The target is a C-type lysozyme inhibitor domain-containing protein from Novosphingobium, possibly a single domain of it.

Target sequence: MLRTSLACLVTLAALATGAQEAHAQARRQIFVQNACSRPLRVLLDYTDHKGLHDQGWYYFNPRESSYLRSPAGDKLTQIEDIPLYAYAETTDTGRKLHWQGNGPEMKRDGGIYRSMPLTTKVDGDGDILARITCD

Starting binder: MTVEELFEKMYEEILKILEESDDEEAVVLLNLQVSKELYEKIKDKLKEYGIKIVNKEEKKDEKGNPVVDITFEVNRDNIDFLYEIRDIVEEALQ

Predicted complex (target, then binder):
């Protein structure tokens, strides 16, 4: 009785672990490229296995690329099959550009911003590469 | 939400950005994901009206369906073109 129950518990734990590993395999670091020759700020949310997270504004110099990081400096991860939504705008004094689509609303510092799905691909190292273009 | 309601909301949100901007030449780079059939019709209309396409990419949406991801310039002079796109989308859904 007890030994049979223990074997069943071990089997259930292995199956649960396997199922969760299959879901978890889609988690990838996020590398964002400002492919525009203008400085930008990007408002974006990311989704990991704990849910949706709002990290606020990310600032990019012209042509700058970087990993998204928490305030503590840790690289952020996202579930691969969920779109990465963002809003962006130029931050210099030139002609004002606003990137938006028909995605979810994002709220920050009293502003309301309509997001768009970023164009993404997964590279050979398993990172999500996201590009923002203006030409 | 209906196609009409979606485009009315997009129009109002974009108009607010353009009207509230200190820069009278401000531009909204509007991103839409559409079927290839719709893309061809929208592309032809954009060209007819001289509206600049800044990016185009074939990809998949969140459900895995093939789409064309297009981005084009919307400004104070051409914002009413959103109604042309609405009409194209509505006709395709008949």
């Amino acid at each position: 009785m007890l030994r049979t129950s223990l074997a069943c518990l071990v089997t259930l734990a292995a199956l649960a672990t396997g199922a969760q590993e299959a879901h978890a395999q889609a988690r990838r670091q996020i590398f964002v490229q400002n492919a525009c020759s203008r400085p930008l700020r990007v408002l974006l949310d990311y989704t990991d296995h704990k849910g949706l997270h709002d990290q606020g504004w990310y600032y990019f110099n012209p042509r700058e690329s970087s990993y998204l990081r928490s305030p503590a400096g840790d690289k952020l991860t996202q579930i691969e099959d969920i779109p990465l939504y963002a809003y962006a705008e130029t931050t210099d004094t030139g002609r004002k550009l606003h990137w938006q689509g028909n995605g979810p609303e994002m709220k920050r510092d009293g502003g309301i911003y309509r997001s768009m799905p970023l164009t993404t691909k997964v590279d050979g190292d398993g990172d999500i590469l996201a590009r923002i273009t203006c030409d | 939400m209906t196609v009409e309601e979606l485009f009315e909301k997009m129009y109002e949100e974009i108009l607010k950005i353009l009207e509230e901007s200190d820069d009278e030449e401000a531009v909204v780079l509007l991103n839409l994901q559409v079927s290839k059939e719709l893309y061809e019709k929208i592309k032809d209309k954009l060209k007819e009206y001289g509206i600049k396409i800044v990016n185009k990419e074939e990809k998949k949406d969140e459900k895995g369906n093939p789409v064309v991801d297009i981005t084009f310039e919307v400004n104070r002079d051409n914002i009413d073109f959103l109604y042309e796109i609405r009409d194209i989308v509505e006709e395709a859904l008949q």

All structures here are model-generated, and all effects on binding are predicted from them, not measured.

## Trial 1: I14Q

The reference, meaning the best design so far, is initially the starting binder. I14Q changes a residue in its first helix that grazes target Q100. The variant ranks worse and is dropped. Q14 hydrogen-bonds to Q100, but this may not repay the loss of a hydrophobic side chain from the helix.

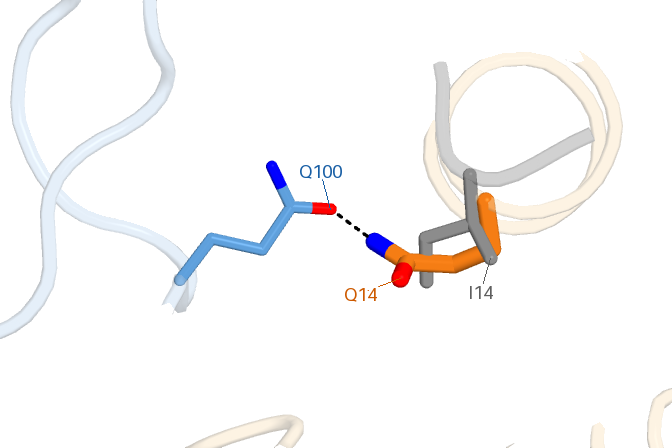
I14Q beside target Q100, with the old side chain gray, the new one orange and the target's residues blue. Dashes in these pictures mark polar contacts in a single prediction; the discussion ignores those that don't recur across predictions.

## Trial 2: E13W

Binder E13, on the same helix, forms a salt bridge with target R114 and lies near the like-charged target E105. E13W brings a large predicted loss. The binder can no longer be placed reliably, and the salt bridge probably matters more than any relief from repulsion.

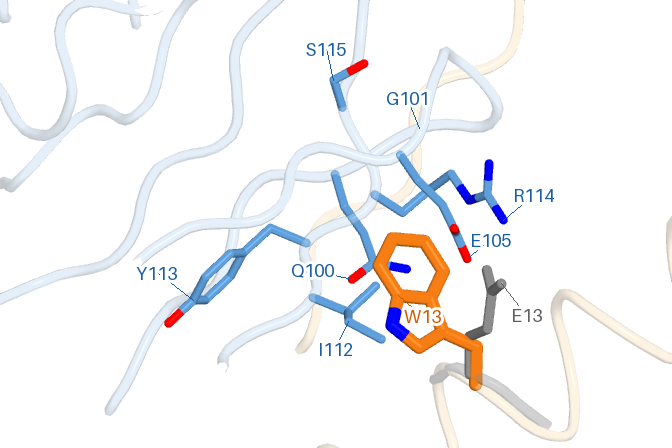
E13W overlaid on the reference pose, near target E105 and R114.

## Trial 3: Q33P and D69E

Q33P alters a first-strand residue resting on target P117, and D69E a third-strand residue brushing target P117 and T119. The pair comes out far behind in the prediction, with no dependable docking. Proline may disrupt the strand, though neither mutation is isolated.

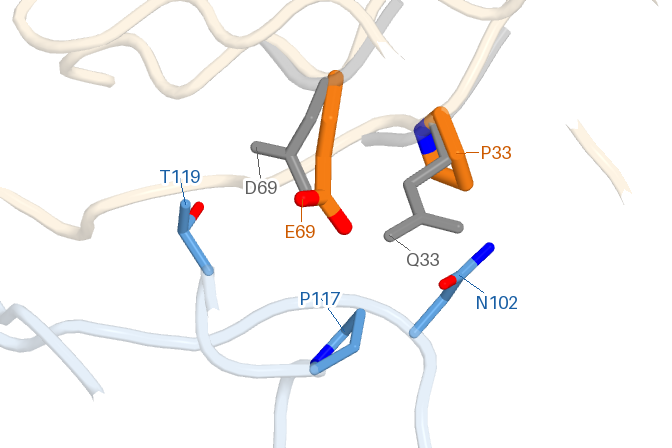
Q33P and D69E overlaid on the reference pose, near target P117 and T119.

## Trial 4: L29P

Binder L29, in the first strand, makes backbone hydrogen bonds with target H98 and Q100 and lies against target L97, W99 and C134. L29P is predicted to bind much more weakly. Its placement is uncertain. Proline lacks the backbone NH needed for strand pairing, so it likely spoils both pairing and hydrophobic packing.

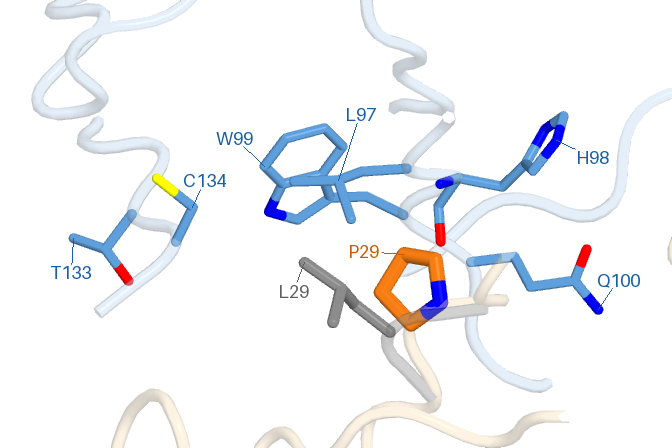
L29P overlaid on the reference pose, near target H98, W99 and Q100.

## Trial 5: S21A

S21A removes a hydroxyl from a loop residue in slight contact with target K96. The predicted effect is strongly negative, and no clear binding mode emerges. So faint a contact hardly explains this; perhaps serine supports the loop's shape.

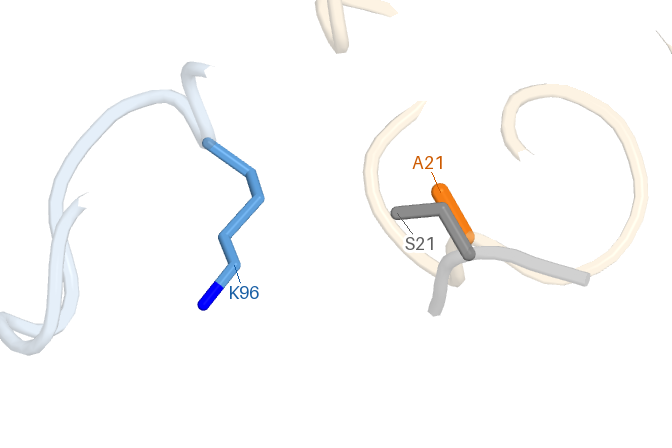
S21A overlaid on the reference pose, near target K96.

## Trial 6: E62I

E62I replaces a charged loop residue that leans on target P83. The variant ranks better and becomes the reference, so E62I is carried forward. I62 keeps the same contact, and a nonpolar side chain plausibly suits the proline ring better than a carboxylate does.

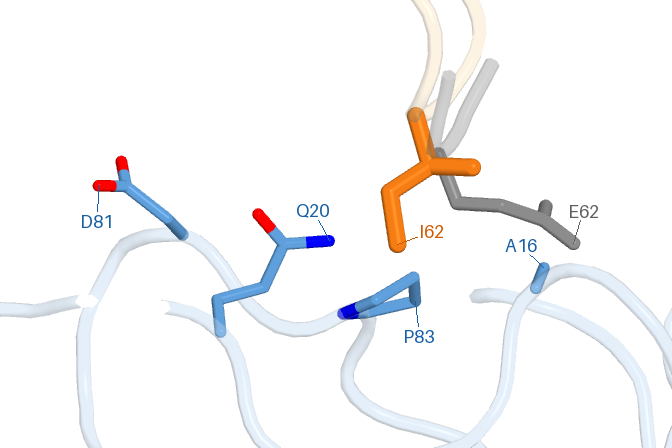
E62I near target P83, with the old binder overlaid on the new pose.

## Trial 7: D69K and A92V

D69K reverses a charge at the fringe of target P117, while A92V enlarges a third-helix residue with no lasting target contact. Together they rank far worse. The complex is poorly defined, and the old contacts do not reveal which mutation is responsible.

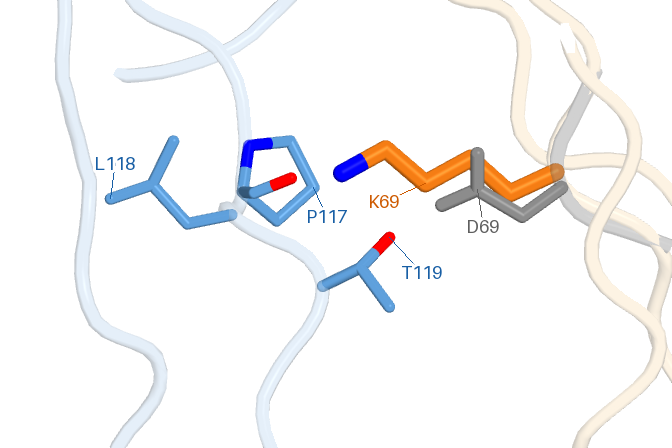
D69K overlaid on the reference pose, near target P117 and T119.

## Trial 8: V54L and A92S

V54L changes a second-strand residue that sits against target C134, and A92S one outside the interface. The result is a predicted loss. L54 only skims target D135, and S92 makes no steady contact. Valine, branched close to the backbone, may fit C134 better, although A92S could contribute.

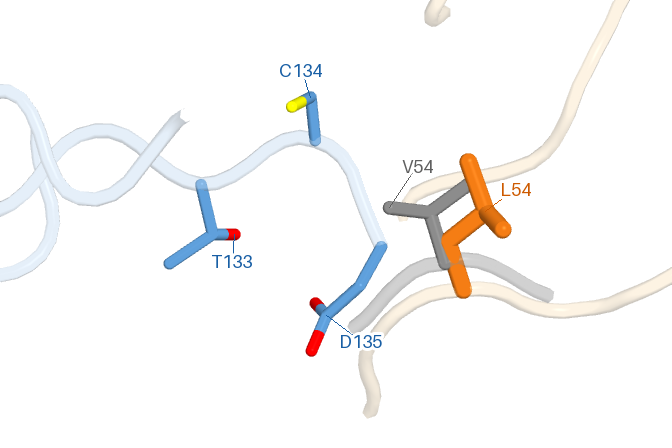
V54L near target T133, C134 and D135.

## Trial 9: V28D and S35F

In the binder's first strand, V28 packs against target H98 and Q100, and S35 grazes target C8. With V28D and S35F, the binder is predicted to bind far more weakly. No trustworthy pose results. Aspartate may fit poorly where compact, nonpolar valine sat, but the bulky phenylalanine is also a suspect.

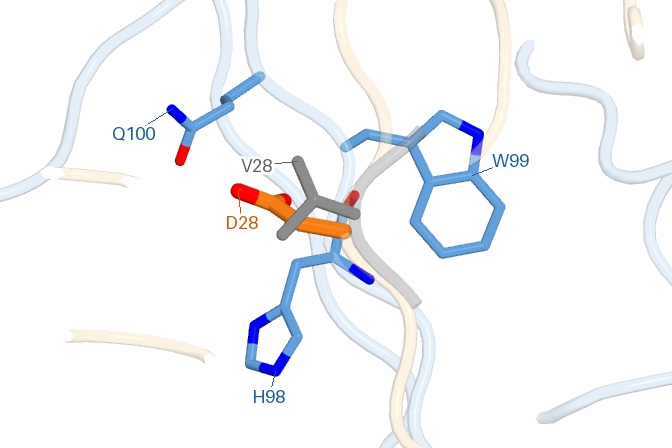
V28D overlaid on the reference pose, near target H98 and Q100.

## Trial 10: Q33H

Q33H puts an imidazole ring in place of the glutamine resting on target P117. It falls far behind in the prediction. H33 holds no steady target contact, suggesting that the ring suits this spot less well than an amide side chain.

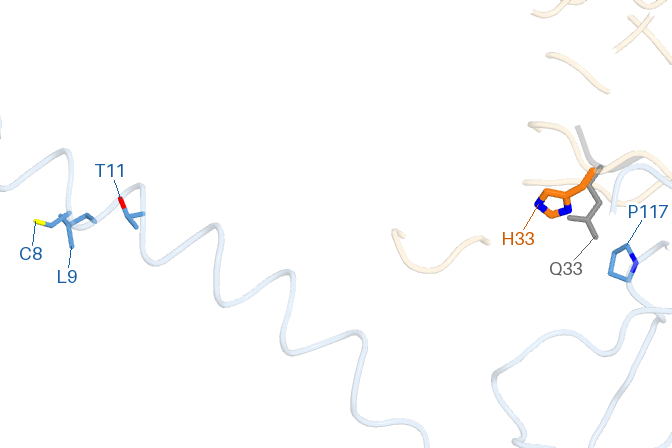
Q33H with target C8, L9 and P117.

## Trial 11: D23N and L38V

D23N neutralizes a loop residue that packs against target K96 and hydrogen-bonds to its backbone. L38V shortens a second-helix residue just touching target L9. The predicted loss is large.

The binder shifts: N23 still meets K96 but bonds to the backbone of target G94, and V38 has no steady contact. Binder L29 gains packing with target L97, and binder E57 a hydrogen bond to target T119, so added contacts need not mean a better design. Aspartate's charge may help position the loop by K96, though its role is not isolated.

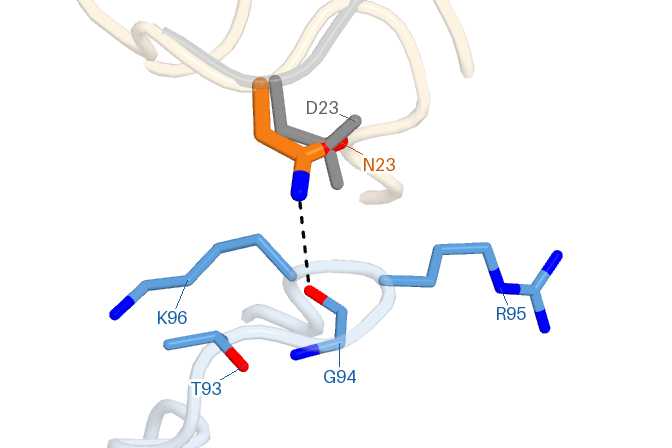
D23N near target G94 and K96.

## Trial 12: N31K

Binder N31, in the first strand, pairs its backbone with target Q100 and lies against target M116. N31K ranks far worse, leaving the docking unresolved. A long, charged lysine may be hard to accommodate beside M116 without disturbing the pairing.

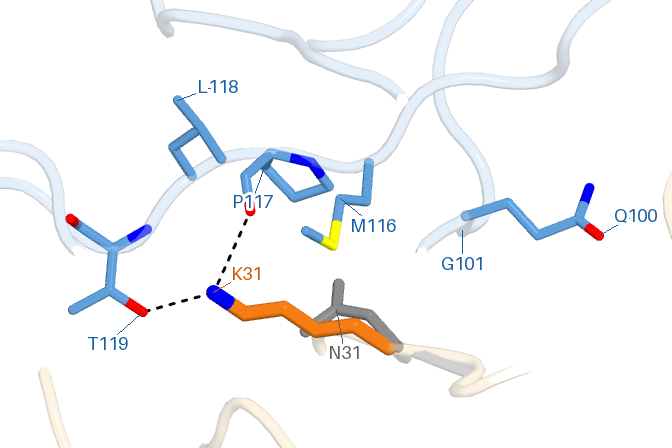
N31K near target Q100 and M116.

## Trial 13: L29N and V34M

L29N replaces the leucine that, in the reference, pairs with target H98 and Q100 and contacts target W99. V34M changes a residue of the same strand that rests on target L9. The predicted effect is strongly negative, with no reliable placement. Asparagine can still make backbone bonds, so lost hydrophobic packing is a plausible cause, as is V34M.

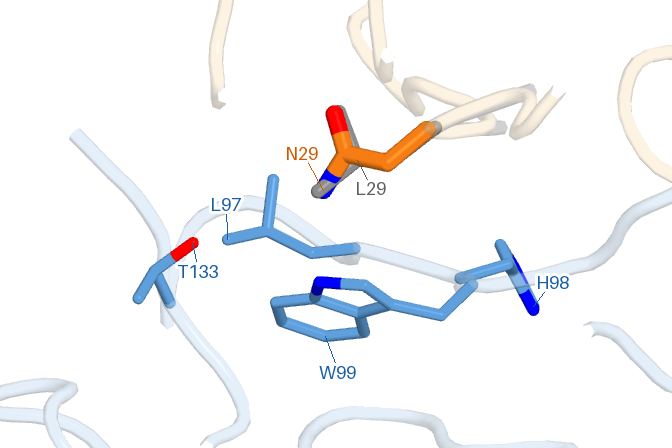
L29N near target L97, H98 and W99.

## Trial 14: L29A and L38F

L29A trims the side chain lying on target W99, and L38F enlarges the one brushing target L9. This variant is predicted to bind much more weakly and finds no convincing pose. L38F clouds the interpretation, but the proline, asparagine and alanine results all fit a need for leucine's nonpolar bulk at binder position 29.

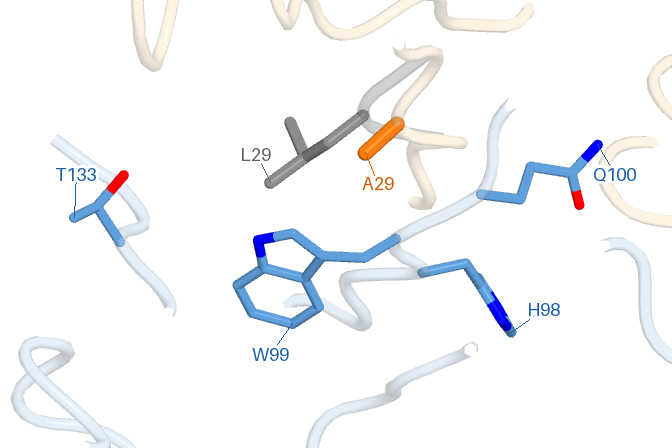
L29A overlaid on the reference pose, near target H98, W99 and Q100.

## Trial 15: V28L

V28L adds one carbon to the side chain nestled against target H98 and Q100. A large predicted loss follows, and the binding geometry becomes uncertain. Taken with V28D, this suggests that the position needs valine's compact, strand-favoring shape, and that hydrophobicity alone is insufficient.

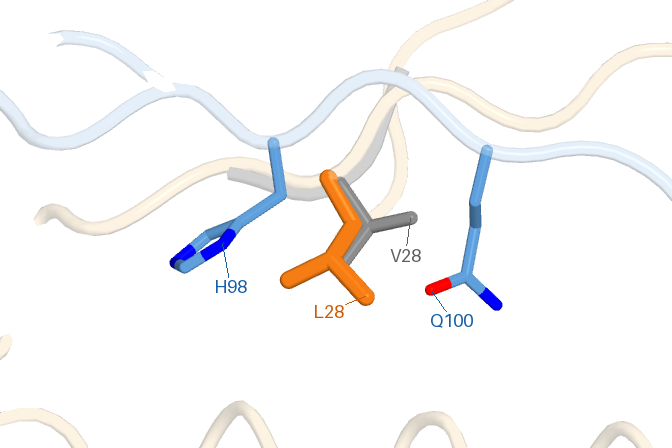
V28L overlaid on the reference pose, near target H98 and Q100.

## Trial 16: Q33L and L38M

Q33L makes the residue on target P117 nonpolar, while L38M changes the one grazing target L9. The pair ranks far worse and cannot be docked with confidence. A preference for an amide at binder position 33 would fit, though L38M may share the blame.

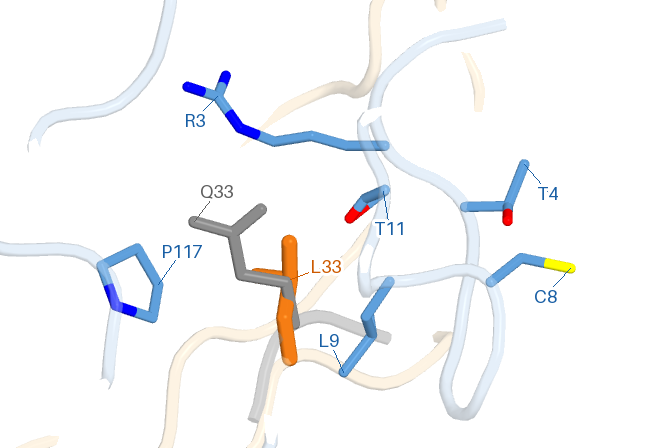
Q33L with target C8, L9 and P117.

## Trial 17: V27A and Q33N

V27A shrinks a first-strand residue that packs against target R95 and L97 and makes backbone bonds with target K96 and H98. Q33N shortens the amide side chain on target P117. The variant comes out ahead in the prediction, and both mutations are kept.

The pose shifts. A27 gives up the packing but retains the backbone bonds, N33 only brushes P117, and binder E25 gains a backbone hydrogen bond to target R95. Smaller side chains may let the strand settle more favorably, but neither mutation can be credited alone.

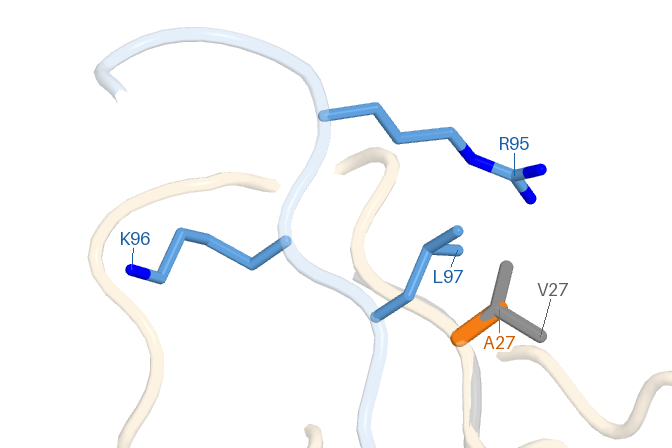
V27A near target R95, K96 and L97.

## What the target wants

The best design carries V27A, Q33N and E62I. It ranks far better than the start, and its predicted interface is confident.

Final binder: MTVEELFEKMYEEILKILEESDDEEAAVLLNLNVSKELYEKIKDKLKEYGIKIVNKEEKKDIKGNPVVDITFEVNRDNIDFLYEIRDIVEEALQ

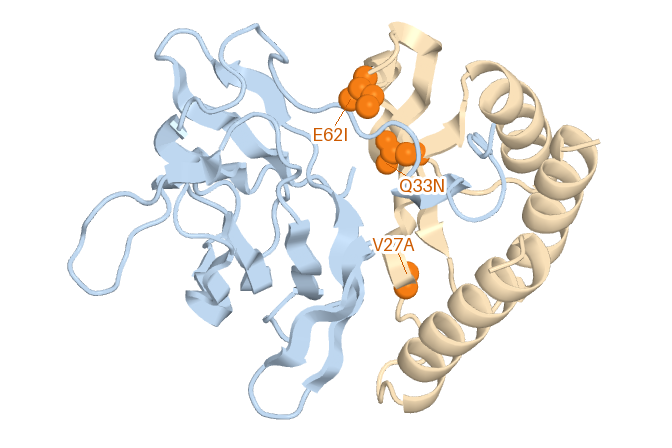
The final complex, with the target pale blue, the binder pale orange, and the V27A, Q33N and E62I side chains as orange spheres.

The predictions favor a binder strand whose positions 27, 29 and 31 pair, backbone to backbone, with target K96, H98 and Q100. Along it they favor valine at 28 against target Q100, leucine at 29 against target W99 and C134, and asparagine at 31 beside target M116. Alanine suffices at 27, at least alongside N33, and position 33 fares best with an amide.

Around this strand, the favored binder keeps E13 for its salt bridge to target R114, D23 at target K96 with S21 in the same loop, and V54 on target C134. Binder E73 forms a salt bridge with target R95 but is untested. Isoleucine is preferred to glutamate at binder position 62, although its contact with target P83 is not a steady feature of the final interface.

The predictions argue against proline in the pairing strand, small or polar replacements for binder L29, larger side chains at 28 and 31, and removing the acidic groups that face the target's basic residues.